The target was UPF0225 protein THMIRHAS_13470 from Piscirickettsiaceae, or possibly one domain of it. Its site combined a long loop, neighbouring strands and helical side chains. The binder was a nanobody, numbered sequentially rather than by an antibody scheme. All structures and effects on binding here are a model's reasonable guesses, not measurements.

Target sequence: MNEINLCPCNSGKLYVDCCQPLHLNAQNALTAEQLMRSRYCAFVLHDADYLLRTWHPRTRPQTIEFEKNIVWTGLNINGRKQGRKKDQQGWVTFVAHYRVVDLEEPPQTGHLHETSFFSRDSAGHWYYEDGQIK

Starting nanobody, the first reference: QVQLQESGGGLVQPGGSLRLSCAASGSISSINNIGWYRQAPGKQREQVATIFHHLLLSYADSVKGRFTISRDNAKNTVYLQMNSLKPEDTAVYYCNARIVIDTDGREDSWGQGTQVTVSS

Co-folded model of the target and the binder:
Amino acid sequence: MNEINLCPCNSGKLYVDCCQPLHLNAQNALTAEQLMRSRYCAFVLHDADYLLRTWHPRTRPQTIEFEKNIVWTGLNINGRKQGRKKDQQGWVTFVAHYRVVDLEEPPQTGHLHETSFFSRDSAGHWYYEDGQIK
Amino acid sequence: QVQLQESGGGLVQPGGSLRLSCAASGSISSINNIGWYRQAPGKQREQVATIFHHLLLSYADSVKGRFTISRDNAKNTVYLQMNSLKPEDTAVYYCNARIVIDTDGREDSWGQGTQVTVSS
């Protein structure tokens, strides 16, 4: 039993009860916010396959690589526009925090303030499309 | 809409290096998806490298390990460092910025292109 693994998305739930079912393809995201939280966790875990399969085909790159020496350290959701169970598109505004770790320099911190755009396919699956940096 | 201008192309011998620059007319700090594409005579334009603000990168398999994309938001410039160049890298290289904000549309900004020729 993994008693200590809170979900990195800062939902207050354990990972096994929050984003892991989406990562394991046992559940689909019901809202744009849920997808966004699961994608943030995929960044934390370096899960490129999850990021690619939840990326809308019209903007999806063929491959992705994660920047080295980046550790994501927190997520705060600041706002939403649409993106509910009945909506066909949605926007989620958030701040994600990170550290740049380098063996030769002191750690530096940064943050990403973004409004991400999400849309639904004809089967009802949510996808990330793009984001605008604030 | 941002305007893009490439520079840094030229003639180089196999094994050589070039650094391409893509200067933007406005701020690129809010733009997530910026990349380099290339087109050789008689072929379709293909993706070479893309940099996403989420600290993600994407490279075509043919350039991995040889090319490095980077961005400098303060200078509104994206770079492509090309090392170990091969004759098959010969092409016009284009910079692109892509913005999708809703379901209705996508905006692409393309530069004019810069020629890279790899020949002995």
């Amino acid at each position: 039993m993994n008693e200590i693994n809170l979900c990195p998305c800062n939902s207050g739930k354990l990972y096994v009860d929050c984003c892991q079912p989406l990562h394991l393809n046992a559940q689909n995201a019901l809202t744009a916010e849920q997808l966004m939280r699961s994608r943030y966790c995929a960044f934390v875990l370096h899960d490129a396959d999850y990021l690619l399969r939840t990326w809308h085909p019209r903007t999806r790159p063929q491959t992705i690589e994660f920047e080295k020496n980046i550790v994501w350290t927190g997520l705060n959701i600041n706002g939403r526009k649409q993106g509910r169970k009945k909506d066909q598109q949605g926007w989620v505004t958030f701040v994600a925090h990170y550290r740049v770790v380098d063996l030769e320099e002191p750690p530096q911190t940064g943050h990403l303030h973004e409004t991400s755009f999400f849309s639904r396919d004809s089967a009802g699956h949510w996808y990330y499309e793009d984001g605008q940096i604030k | 809409q941002v305007q893009l201008q490439e520079s840094g192309g030229g003639l180089v011998q196999p094994g050589g290096s070039l650094r391409l620059s893509c200067a933007a007319s406005g701020s690129i700090s809010s733009i997530n998806n910026i990349g380099w594409y290339r087109q050789a005579p008689g072929k379709q334009r293909e993706q070479v490298a893309t940099i996403f603000h989420h600290l993600l990168l994407s490279y075509a398999d043919s350039v991995k390990g040889r090319f490095t994309i980077s961005r400098d938001n303060a200078k509104n410039t994206v770079y492509l460092q090309m090392n170990s160049l091969k004759p098959e890298d010969t092409a016009v290289y284009y910079c692109n910025a892509r913005i999708v904000i809703d379901t209705d549309g996508r905006e692409d900004s393309w530069g004019q292109g810069t020629q890279v020729t790899v020949s002995s």

Against the target, F52K, L56R, L57I and G105L made for a far worse predicted binder. No reliable pose emerged. In the reference, binder Phe52 lay against target Trp55 and Pro61, and binder Leu56 against target Phe43, Trp55, Ile64 and Phe66. Placing charges on these oily surfaces was plausibly costly.

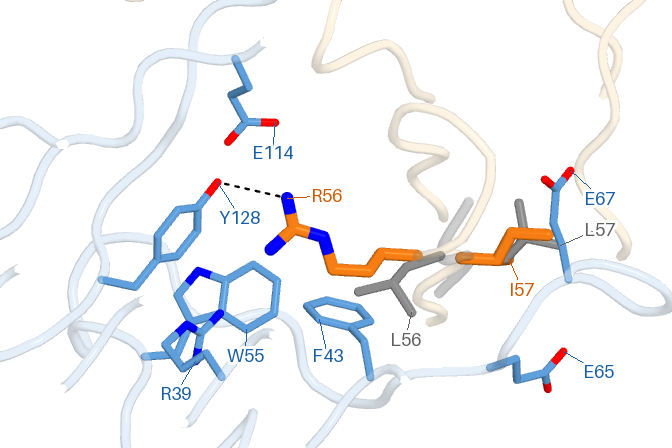
L56R and L57I near target Phe43, Trp55 and Glu65, with old side chains gray, new ones orange and target residues blue. Here and below, any dashes link polar atoms that lie close in one sampled model; the text counts only contacts that most of the models share.

When S29F, L55I, L56I and V100T were introduced, predicted binding declined sharply. Binder Leu55 had touched target Glu67, Ile70, Trp72 and Tyr98, but isoleucine kept only Trp72 and lost the backbone hydrogen bond to Glu67. Binder Ile56 lost target Trp55 and Phe66, and binder Thr100 retained only target Asp130. Branching near the backbone may have spoiled the fit.

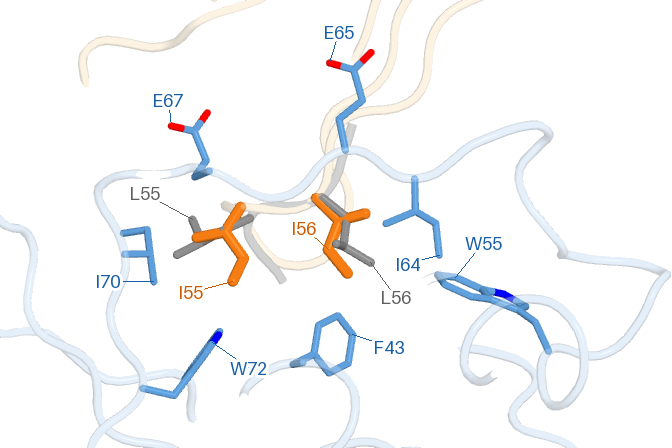
L55I and L56I with target Phe43, Ile64, Glu67 and Trp72.

For the mutant with H54R, L55I, L57E and S58D, the prediction was a large loss, with no dependable pose. Binder Leu57 had hydrogen-bonded backbone to backbone with target Glu65. New acids near target Glu65 and Glu67 might have been repelled, although L55I was again a suspect.

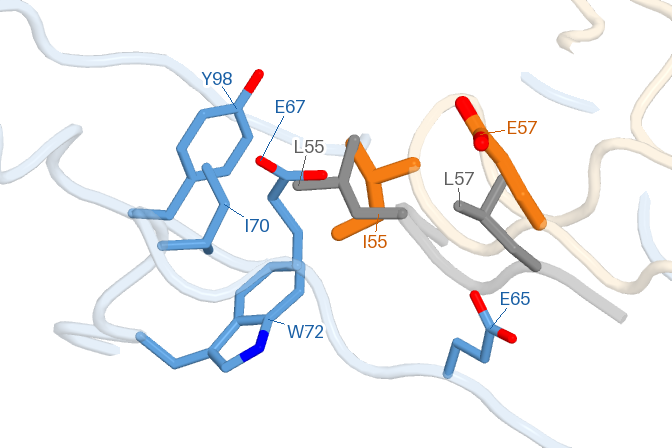
L55I and L57E with target Glu65, Glu67 and Trp72.

N32Y, H53R, H54Y and T103W made for a much poorer binder in the model. Yet binder Arg53 formed a salt bridge with target Glu114, binder Tyr54 gained hydrogen bonds, and binder Trp103 packed against target Trp91 and Phe117. Backbone hydrogen bonds from binder Ser30, Tyr59 and position 103 disappeared, so the bulkier residues perhaps displaced the nanobody.

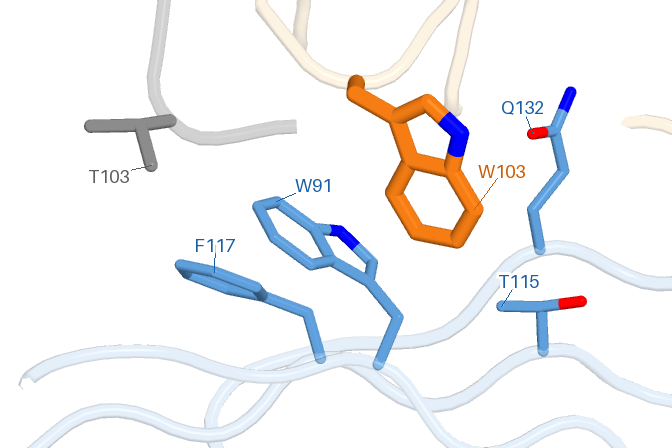
T103W with target Trp91, Phe117 and Gln132, the old binder laid onto the new pose.

With H53A and L55F, predicted binding improved, and this mutant became the reference. In CDR2, Phe55 kept all of leucine's contacts, and its ring may have better suited target Trp72 and Tyr98. Binder Ala53 gave up target Leu112 and Glu114 but still touched Ile133, while binder His54 gained a hydrogen bond to target Tyr128. Neither edit was tested alone.

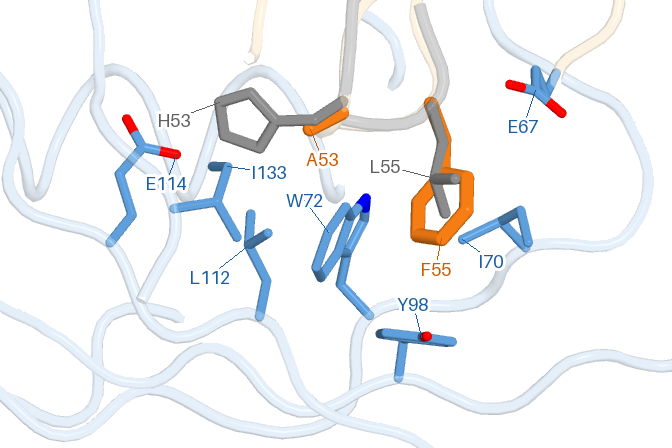
L55F and H53A with target Trp72, Tyr98, Glu114 and Ile133.

The mutant carrying F52I, H54Y, L57K and I101W showed predicted parity with the reference and was not kept. Binder Ile52 preserved the packing on target Trp55 and Pro61, and binder Lys57 added a salt bridge to target Glu67. However, binder Phe55 lost its backbone bond to Glu67, and position 54 its bond to target Tyr128. Gains and losses may have cancelled.

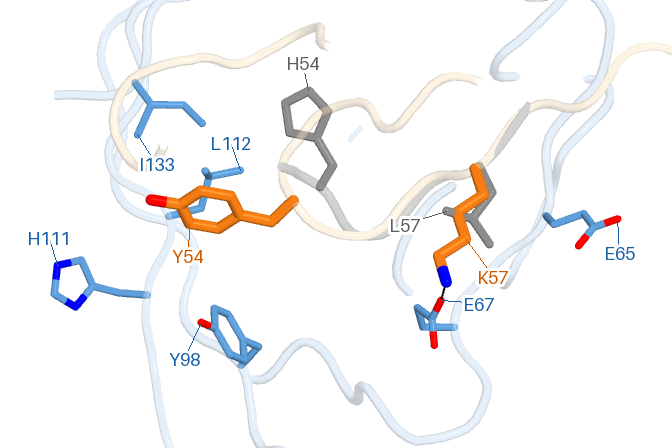
H54Y and L57K with target Glu67, Leu112 and Ile133, the old binder laid onto the new pose.

L56R and I101V made for a far weaker predicted binder, lacking a credible pose. Binder Ile101 had bonded to target Trp91 through its backbone, which valine could also offer. The likelier culprit was arginine, whose charge replaced leucine in a hydrophobic pocket.

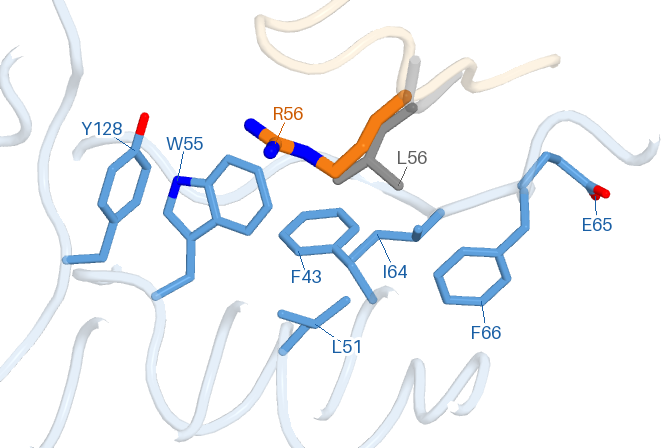
L56R with target Phe43, Trp55, Ile64 and Phe66.

When H54N and S58N entered the reference, computed binding improved, and both were carried forward. Binder Asn58 kept serine's hydrogen bond to the backbone of target Thr63 and added another to that residue, perhaps through its longer amide. Binder Asn54 stayed against target Phe43 but lost the bond to Tyr128. Binder Asn32 and Val100 also picked up target Gly131, so the cause was uncertain.

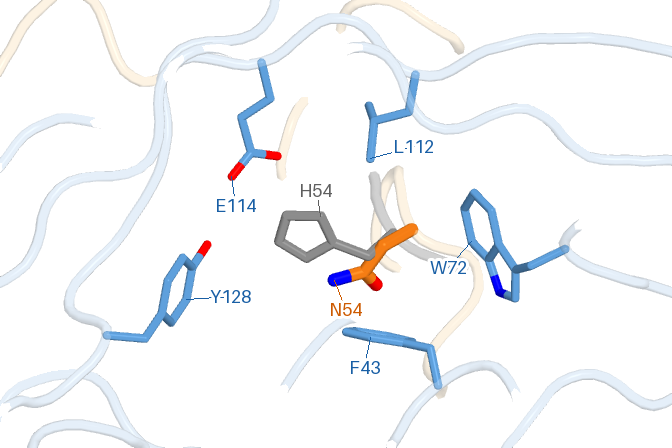
H54N with target Phe43, Leu112 and Tyr128.

For N54Y with L56P, the predicted result was a heavy loss, and no pose could be trusted. Tyrosine at binder position 54 had appeared in a neutral mutant, which cast suspicion on proline. It probably could not fill Leu56's pocket, which now included target Leu51, and may have distorted CDR2.

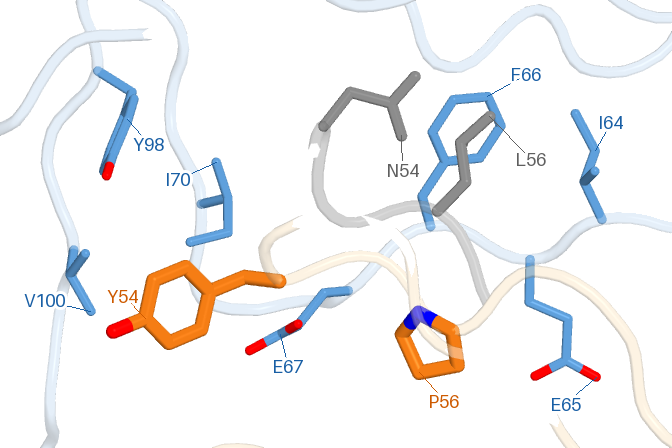
L56P and N54Y with target Ile64, Phe66 and Glu67, the mutant laid onto the earlier design's pose.

L56F and R106A made for a far worse binder by prediction, again without a reliable pose. Phenylalanine was hydrophobic but possibly too large for the pocket. Alanine also removed the salt bridge from binder Arg106 to target Asp130, so either edit could have been responsible.

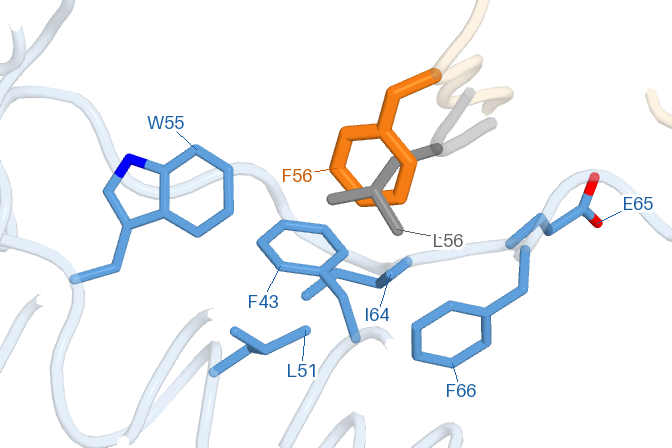
L56F with target Phe43, Leu51, Trp55 and Phe66.

On introducing A53L, N54I, D102I and R106M, modelled binding fell steeply. Binder Leu53 traded target Ile133 for Phe43, and binder Ile54 traded target Phe43 for Leu112. Binder Met106 scarcely reached target Asp130, and the backbone bond to target Gln132 passed from binder residue 101 to 102. The added hydrophobic groups apparently did not repay the lost salt bridge and rearranged contacts.

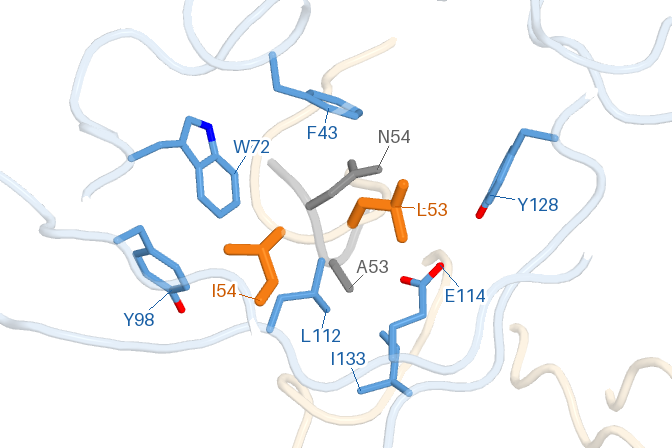
A53L and N54I with target Phe43, Leu112 and Ile133.

The mutant with N32W, R98Y, D102S and T103E gave a predicted gain and became the reference. In CDR1, Trp32 spread across target Trp55, Thr59, Tyr128, Asp130 and Gly131, hydrogen-bonding to Tyr128. In CDR3, Tyr98 bonded to target Arg58 and Asp130, where arginine had made no stable contact. Binder Glu103 formed a salt bridge with target Lys81, while binder Ser102 only grazed the target. No single edit could be credited.

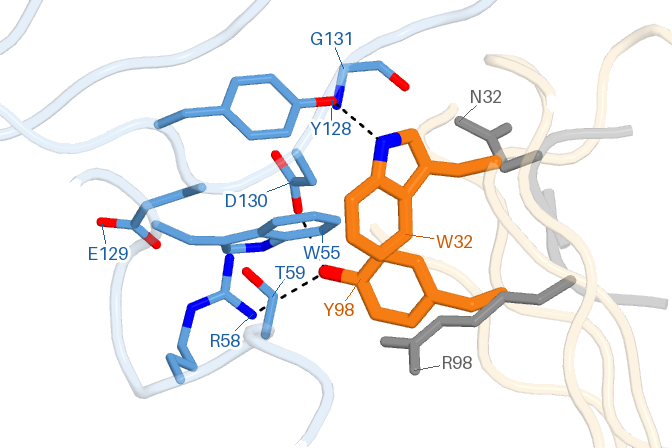
N32W and R98Y with target Trp55, Arg58, Tyr128 and Asp130.

S30R and W32Q left predicted binding essentially unchanged, so the reference stayed. Binder Arg30, like serine, merely brushed target Ile133. Binder Gln32 kept the hydrogen bond to target Tyr128 and touched Ile133 but lost tryptophan's broad packing, which therefore seemed dispensable.

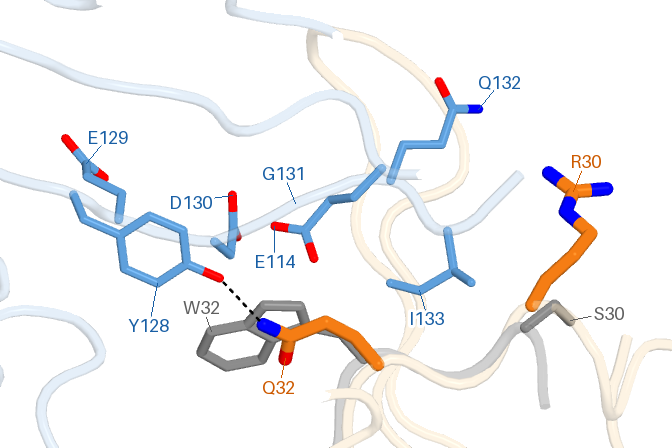
W32Q and S30R with target Tyr128, Asp130 and Ile133.

When W32L, F55W, L56M and L57T were introduced, predicted binding declined greatly, leaving no convincing pose. Leucine could not supply binder position 32's side-chain hydrogen bond to target Tyr128. The other edits reshaped the stretch of CDR2 lying along target Glu65 to Glu67, where tryptophan and methionine may have fitted poorly.

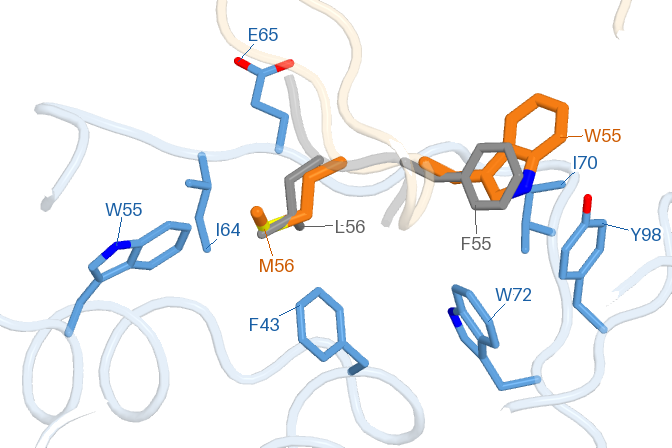
F55W and L56M with target Phe43, Trp55, Ile70 and Trp72.

For W32Y with A53I, the prediction was parity, and neither edit was kept. Binder Tyr32 retained the bond to target Tyr128 and the packing on Asp130 and Gly131, but lost Trp55 and Thr59. Binder Ile53 added target Leu112, with no evident net benefit.

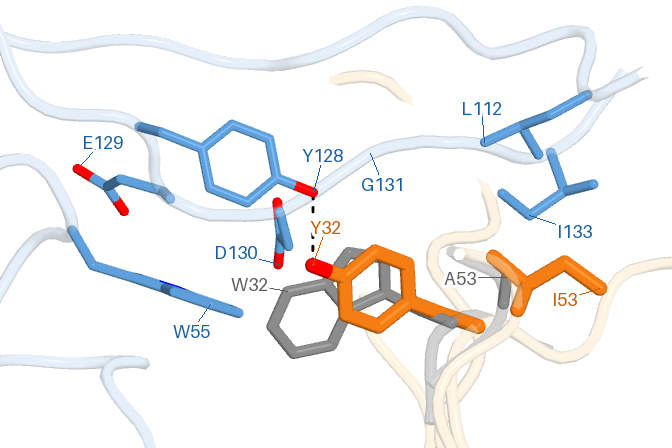
W32Y and A53I with target Leu112, Tyr128 and Ile133.

W32Y and N54H made for a predicted binder about equal to the reference, which was retained. Binder Tyr32 behaved as before, and binder His54 added hydrogen bonds to target Glu114 and Tyr128. Meanwhile binder Leu56 lost target Leu51, and binder Tyr98 lost target Arg58, possibly offsetting the new bonds.

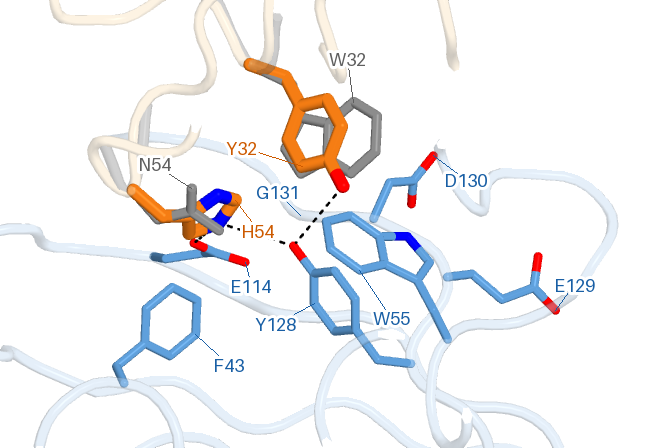
W32Y and N54H with target Phe43, Glu114 and Tyr128.

The best design thus combined N32W, H53A, H54N, L55F, S58N, R98Y, D102S and T103E. It was predicted to bind far better than the start, with a confidently modelled interface.

Final nanobody: QVQLQESGGGLVQPGGSLRLSCAASGSISSIWNIGWYRQAPGKQREQVATIFANFLLNYADSVKGRFTISRDNAKNTVYLQMNSLKPEDTAVYYCNAYIVISEDGREDSWGQGTQVTVSS

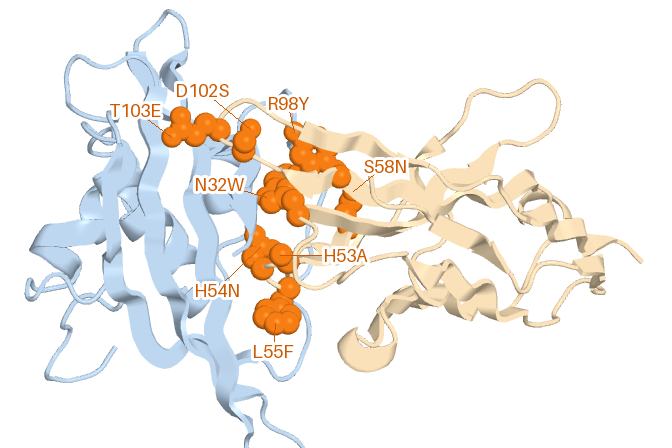
The whole final complex, with the target pale blue, the binder pale orange and side chains differing from the start as orange spheres.

The predictions favored a hydrophobic CDR2 anchor: binder Leu56 in the pocket of target Phe43, Leu51, Trp55, Ile64 and Phe66, and binder Phe55 against target Ile70, Trp72 and Tyr98. Backbone bonds to target Glu65 and Glu67 accompanied this anchor, flanked by a hydrophobic residue at binder position 52 and asparagine at 58. Binder position 32 suited a side chain able to hydrogen-bond to target Tyr128, while 53 and 54 allowed some variety. In CDR3, the favored set was Tyr98, Val100 and Arg106 around target Asp130, with Glu103 beside target Lys81.

The predictions argued against replacing binder Leu56 or Arg106, putting isoleucine or tryptophan at 55, or placing charge at 52 or acids at 57 and 58. Every such mutant fared far worse in the model, although each carried other edits, so these cautions remained inferences.